Mutational analysis of a minibinder against the Acinetobacter DNA polymerase V autoproteolytic subunit

The starting design is a 94-residue, largely helical minibinder set against the autoproteolytic subunit of translesion error-prone DNA polymerase V from Acinetobacter. All structures and effects described here are model-based predictions, and none has been tested in an experiment.

Target sequence: MQQYSQTKSGLVDLKAYPRSRTTQQDMIIKDEISAQNLYFFHPHLKIEIPYPLETVAAGFPSPAQDYTEKKIDLNEHLIHNPIATFILKVNSLSMKNAGIEIGDEILIDRSLDAEHGDVVLALINNEFTVKRFMHKKLSTGAYDIWLKAENPDFPDIHPHSEEQIMIWGVVTCILKKLK

Starting design: GEEERKKETEKILIKIIELFFELQQKFDPELIKQIKELFKELGVPPNPELEELHKNFDKLDEESKSKIFNLIVIAIFMVLDELYGFNTLKIGRN

The two are predicted to dock like this:
Amino acid sequence: MQQYSQTKSGLVDLKAYPRSRTTQQDMIIKDEISAQNLYFFHPHLKIEIPYPLETVAAGFPSPAQDYTEKKIDLNEHLIHNPIATFILKVNSLSMKNAGIEIGDEILIDRSLDAEHGDVVLALINNEFTVKRFMHKKLSTGAYDIWLKAENPDFPDIHPHSEEQIMIWGVVTCILKKLK
Amino acid sequence: GEEERKKETEKILIKIIELFFELQQKFDPELIKQIKELFKELGVPPNPELEELHKNFDKLDEESKSKIFNLIVIAIFMVLDELYGFNTLKIGRN
Repeated sequence: MQQYSQTKSGLVDLKAYPRSRTTQQDMIIKDEISAQNLYFFHPHLKIEIPYPLETVAAGFPSPAQDYTEKKIDLNEHLIHNPIATFILKVNSLSMKNAGIEIGDEILIDRSLDAEHGDVVLALINNEFTVKRFMHKKLSTGAYDIWLKAENPDFPDIHPHSEEQIMIWGVVTCILKKLK
Repeated sequence: GEEERKKETEKILIKIIELFFELQQKFDPELIKQIKELFKELGVPPNPELEELHKNFDKLDEESKSKIFNLIVIAIFMVLDELYGFNTLKIGRN
């Protein structure tokens, strides 16, 4: 009663949630993300690429002078703490307006403390979801904490006294394949 | 010593992660059994929901299969938290 009765009708549009029985359950778009699409970081092939240490100046850039012959491992470039980092393949549209689409992969770092505005992996009733972490100070001096969907067709998640929400990590990168 | 025990725990956890990857490739009750045995070696108490799902493996639907993966990953994360001191933020519980 409370969750959808309090949801604005424009945010939970039945037209945005059509579930025809002609499409099987594998066509159902859910807000939950299964850990079967979660991949732990393992030591990998080290891939060294040239990394510019100087800013390319506008106007008269000299690429040969602006580049340093330093190489970096791509994993080290993207991953601050490998033991705390894992990859999750996204299968929900709830973060579409944050640029996270179905089929994208996201890097999640469990060693980071979530701050207001971070995109996080949360665990609710043994189910994972990706949302924006909202931690806003009220005029009373207390804090409000909730999980914001970045898609108006999906509801925000507000903590209830009987429901535990666990923040399991901060999303640091979106890996989007264009080909 | 304690450093040696931590390294042994890390070795067992890496093996669990490798078996988890194999389970992602082939959903096999023998792999689940091996993962549970390794958790037992780490002193992780058996999860009753995972035990029930494994016992009824032949009757699992896709939602129940997804739940097995979630339960295994939750256990892996709890071991990682213990090993490395990660702090999971908990909200909404009295």

Binder helix 1 lies along target residues Q36 to H42. Helix 4 runs from target S34 and A35 across a hydrophobic surface that includes L38, F40, F128 and W168, and reaches R110, which forms a salt bridge with binder D81. A loop then leads into a short strand, where binder L89 and I91 pair through their backbones with target I167 and I165. Each step introduces a mutation into the template, the best design so far, and is judged against it.

Step 1. The mutation modeled is F to D at position 86, and it appears to impair binding. In the loop after helix 4, binder F86 rests against target A84 and S111, whereas the aspartate finds no stable partner. Binder N87 picks up contacts with S111 and the R110 backbone, but binder F77 loses target L38 and F128, and binder T88 loses W168. A short, charged side chain probably cannot replace the surface that the ring covers. The starting design remains the template.

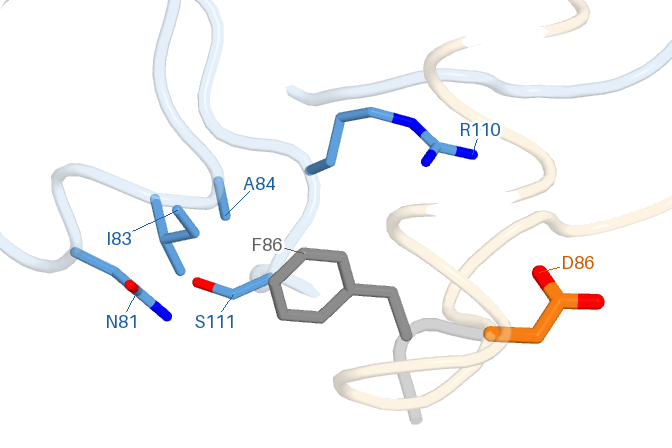
F to D at position 86 near target A84, R110 and S111, with the old side chain in gray, the new one in orange and target residues in blue. The close-ups each come from a single predicted structure, whose polar contacts are dashed; a bond that most other predictions lack is treated as absent in the text.

Step 2. For F to Y at position 77, the prediction is little change in binding. This helix 4 residue sits among target L38, F40, F86, R110, F128 and W168. Tyrosine retains these neighbors apart from L38 and F128, while binder Q24, V73 and T88 give up packing against target Y39, F128 and W168, respectively. The site seems to accept either ring, although the added hydroxyl finds no hydrogen bond to the target. The mutation is not retained.

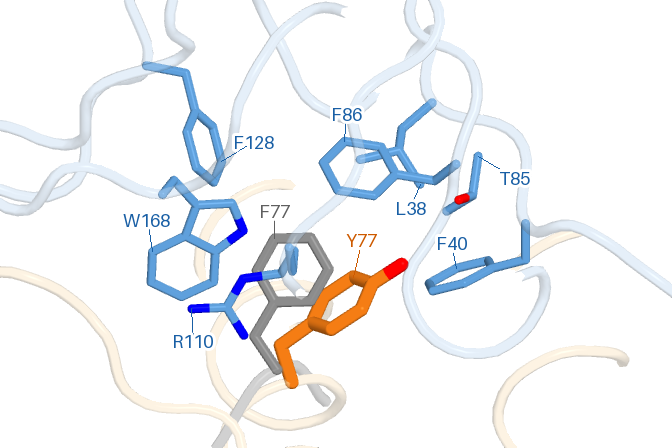
F to Y at position 77 among target L38, F40, F86, R110, F128 and W168.

Step 3. R to L at position 93 appears to have no appreciable effect on predicted binding. Binder R93, in the loop at the end of the chain, only grazes target S161, and leucine settles against the same residue. A nonpolar group presumably gains little from a small polar neighbor at the rim of the interface. The template is unchanged.

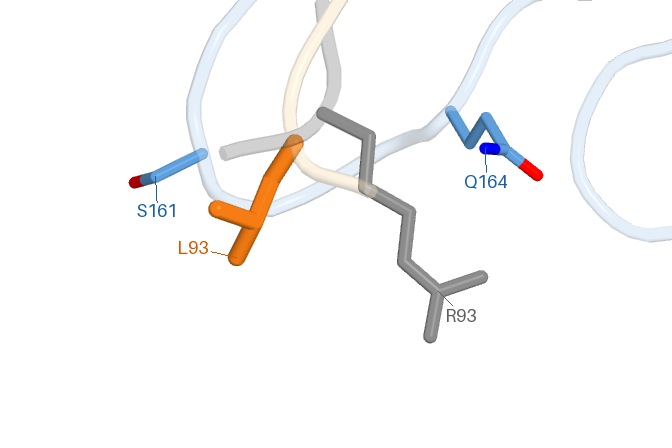
R to L at position 93 beside target S161 and Q164.

Step 4. The next mutant, L to N at position 89, is classified as reducing predicted affinity. In the binder strand, L89 hydrogen bonds backbone to backbone with target I167 and lays its side chain against F133 and I167. Asparagine preserves the backbone pairing but loses the packing, and binder F77 also separates from target F128. This suggests that strand pairing needs support from a hydrophobic side chain, which a polar amide does not provide. Leucine stays.

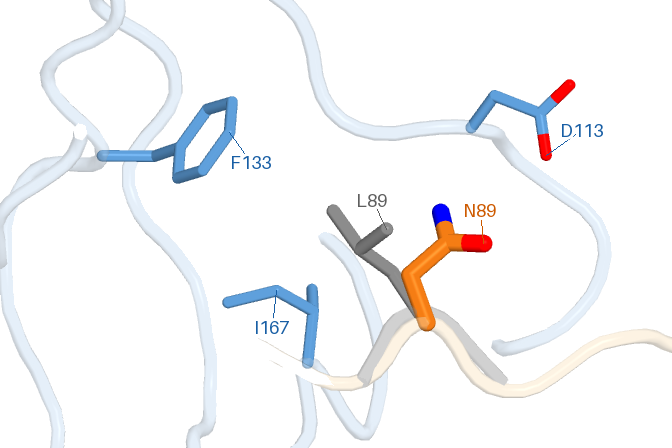
L to N at position 89 with target D113, F133 and I167.

Step 5. N to E at position 70 likely disfavors complex formation in the model. From helix 4, binder N70 hydrogen bonds to the backbones of target A35 and N126, linking two separate loops, and contacts F128. Glutamate still touches N126 and F128 but exchanges those bonds for one to the E127 backbone. Binder I74 loses target N126, and binder F77 loses F128. A plausible explanation is that an amide both donates and accepts hydrogen bonds, whereas the longer carboxylate only accepts and brings negative charge toward an acidic residue. The mutation is discarded.

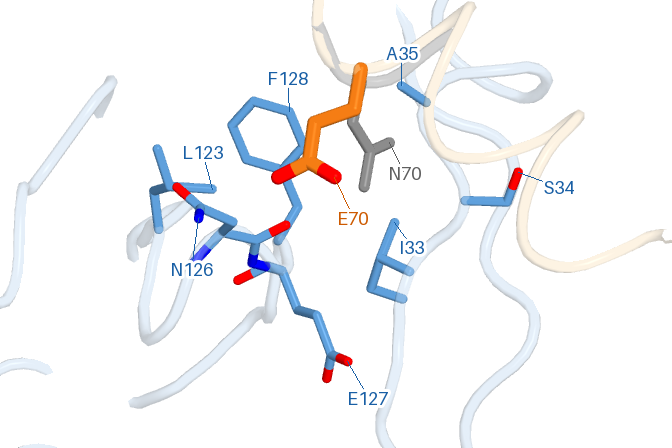
N to E at position 70 with target A35, N126, E127 and F128.

Step 6. Modeled here is Q to M at position 24, which appears to impair binding severely. Binder Q24 reaches from helix 1 to hydrogen bond with the backbones of target Q36 and L38 and to lie against Y39. Methionine keeps only a packing contact with Q36. Binder F20 gains target A35, but binder F69 loses it and binder N70 loses F128. Since the two side chains are similar in size, the large penalty probably reflects the missing amide, without which these target backbone groups lose their partner. Glutamine is kept.

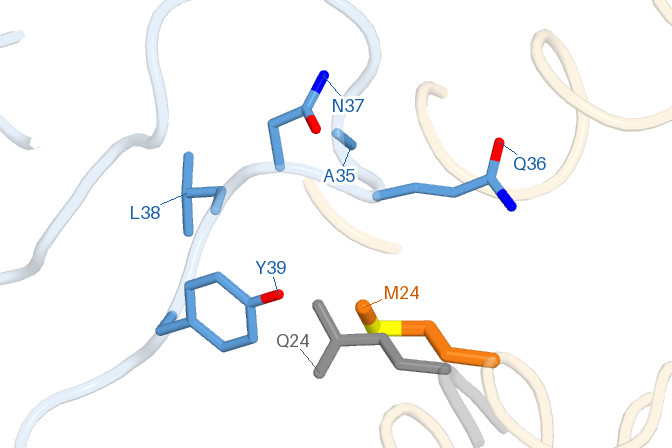
Q to M at position 24 along target Q36, L38 and Y39.

Step 7. With L to E at position 71, the predicted call is essentially unaltered binding. Binder L71, on helix 4, makes only marginal contact with target N126, and glutamate forms a hydrogen bond to that residue. Such a bond at the edge of an interface competes with water, which may explain why it brings no net advantage. The template does not change.

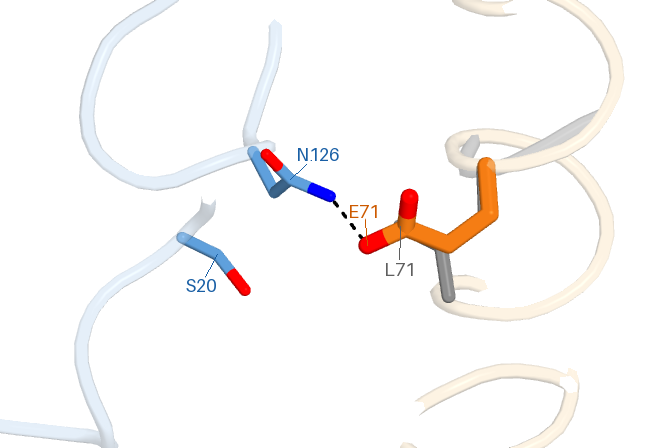
L to E at position 71 near target N126, with the old binder superposed on the new pose.

Step 8. I to K at position 17 appears to improve predicted binding. In helix 1, binder I17 contacts target F40 and H42, while lysine contacts F40 alone. Binder F77 also loses target L38 and F128, and binder T88 loses W168. Lysine can rest its aliphatic stem on an aromatic ring while leaving its charge in solvent, but the contacts do not explain the gain. The same F77 and T88 losses accompany the unfavorable result in step 1, so they are a poor guide to outcome. The K17 design becomes the template.

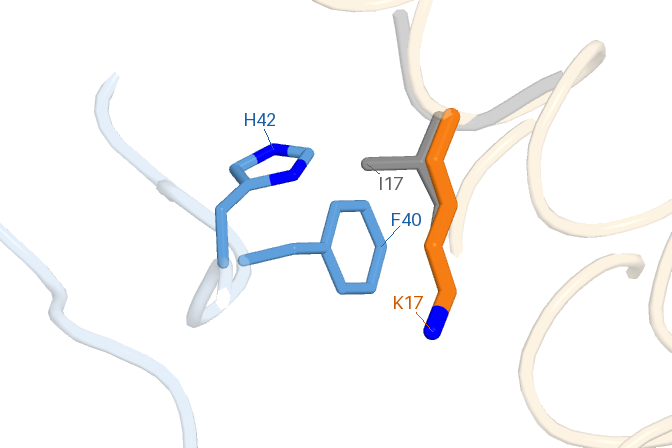
I to K at position 17 beside target F40 and H42.

Step 9. The mutant with F to W at position 20 is classified by the model as affinity-neutral. Binder F20, in helix 1, lies against target F40. Tryptophan keeps this contact, extends to A35 and hydrogen bonds to the L38 backbone, while binder F77 regains target L38. There is evidently room for the larger ring, although the added contacts yield no clear predicted benefit. The template keeps F20.

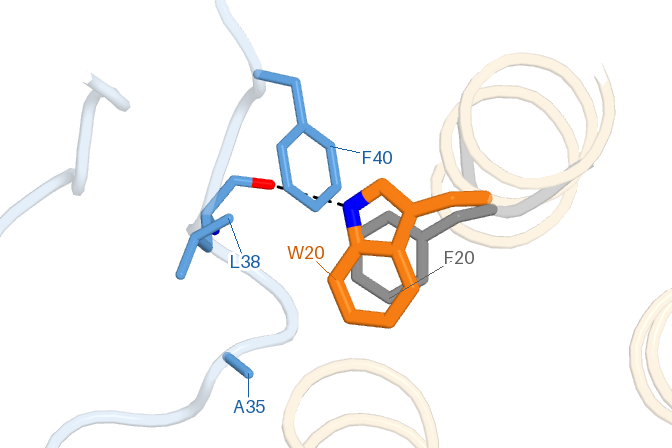
F to W at position 20 with target A35, L38 and F40.

Step 10. L to F at position 71 likely leaves complex formation unaffected, according to the prediction. In the present template, binder L71 rests on target N126, and phenylalanine does the same, while binder F86 loses a contact with target I83. Together with step 7, this suggests a peripheral position that accommodates aliphatic, acidic and aromatic side chains alike. The mutation is not carried forward.

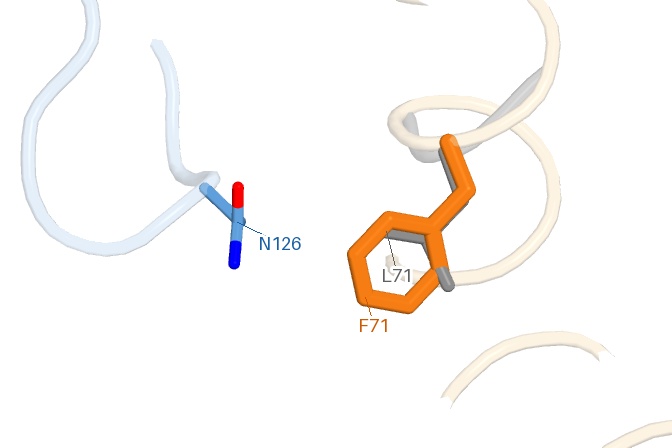
L to F at position 71 next to target N126.

Step 11. In this case the model carries V to P at position 73, and binding appears to weaken. Binder V73, within helix 4, fits against target A35, L38 and F128, whereas proline touches only F40. Elsewhere, binder Q24 gains a hydrogen bond to the target A35 backbone, and contact with target I83 passes from binder F86 to L80. Proline lacks the backbone NH needed within a helix, so distortion of helix 4 may add to the cost of the lost packing. Valine is retained.

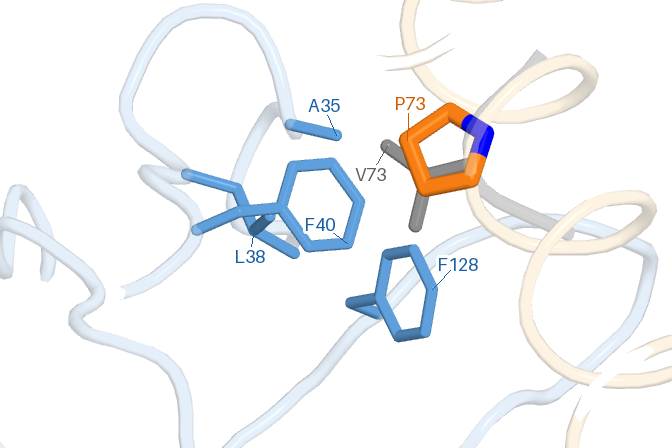
V to P at position 73 among target A35, L38, F40 and F128.

Step 12. For R to N at position 93, no real change in binding is predicted. Binder R93 lies against target S161 in this template, and the shorter, neutral asparagine maintains that contact. Neither the charge nor the reach of arginine seems necessary here. The template stands.

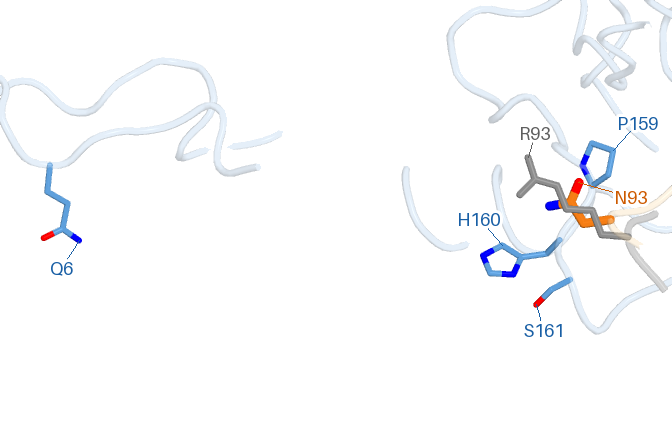
R to N at position 93 near target P159, H160 and S161.

Step 13. R to L at position 93, now made in the K17 template, appears to leave modeled binding about the same. Leucine keeps the arginine's contact with target S161 and adds Q164. As in steps 3 and 12, the side chain seems to matter little, perhaps because it sits at the flexible end of the binder. Arginine remains.

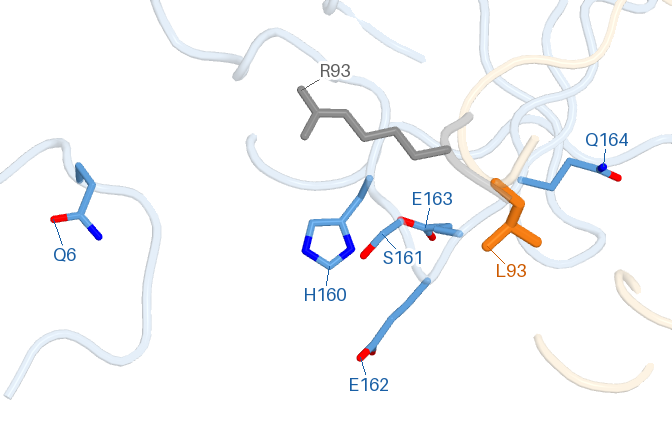
R to L at position 93 beside target S161 and Q164.

Step 14. The mutant bearing I to T at position 76 is classed as neutral for predicted affinity. Binder I76 contacts target F40 from helix 4, and threonine does so too, while binder F86 loses target I83. Threonine is also beta-branched and has a methyl group, which may suffice for this contact despite its smaller size and greater polarity. The mutation is not adopted.

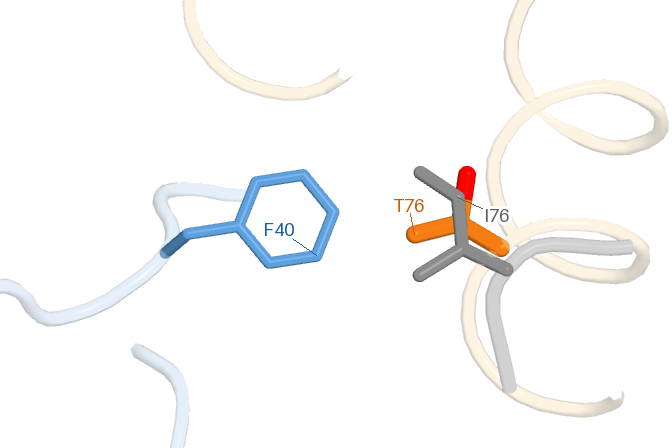
I to T at position 76 against target F40.

Step 15. L to E at position 80 is predicted to favor complex formation. Binder L80, in helix 4, merely brushes target I83, whereas glutamate forms a salt bridge with R110, joining binder D81. The backbone of binder F77 now also hydrogen bonds to R110, and binder I74 and F77 gain target F128. Binder E63 is no longer close to the like charge of target E127, although binder V73 loses L38 and binder I74 loses W168. The gain probably comes from replacing an underused hydrophobic group with a charge complementary to R110, possibly helped by the adjustments along the helix. The design with K17 and E80 becomes the template.

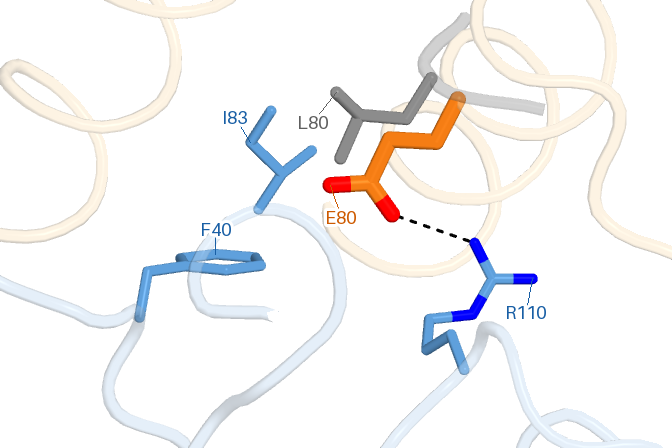
L to E at position 80 with target F40, I83 and R110.

Step 16. The mutation modeled is K to E at position 90, and it appears to leave binding much as it was. In the binder strand, K90 lies against target M166, while glutamate instead contacts Q164 and hydrogen bonds to it. One modest interaction seems to replace another, with no clear preference for either charge. Lysine is kept.

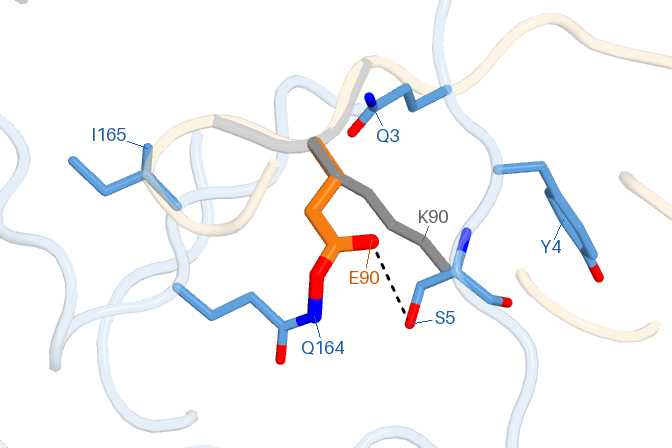
K to E at position 90 near target Q164 and I165, with the old binder superposed on the new pose.

The best design overall combines I to K at position 17 with L to E at position 80. It is predicted to bind far better than the starting design, and its interface is modeled with confidence.

Final design: GEEERKKETEKILIKIKELFFELQQKFDPELIKQIKELFKELGVPPNPELEELHKNFDKLDEESKSKIFNLIVIAIFMVEDELYGFNTLKIGRN

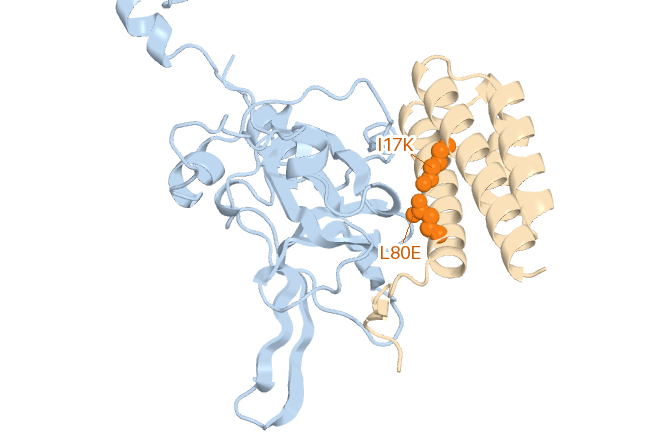
The final complex, with the target in pale blue, the binder in pale orange and the side chains that differ from the start as orange spheres.

For this target, the predictions favor binder amides that engage the target backbone: Q24 at target Q36 and L38, and N70 at target A35 and N126. They favor hydrophobic packing from binder V73 in an intact helix, from F86 against target A84 and S111, and from L89 against target F133 and I167, alongside the strand pairing. Binder position 77 accepts either phenylalanine or tyrosine among the target's aromatic residues. Target R110 is best met by acidic side chains, with E80 beside the existing D81, and lysine is preferred to isoleucine at binder position 17 for reasons that remain unclear. Binder positions 20, 71, 76, 90 and 93 tolerate the substitutions tried, and extra contacts there bring no clear predicted gain. The changes to avoid are methionine at 24 above all, along with glutamate at 70, proline at 73, aspartate at 86 and asparagine at 89.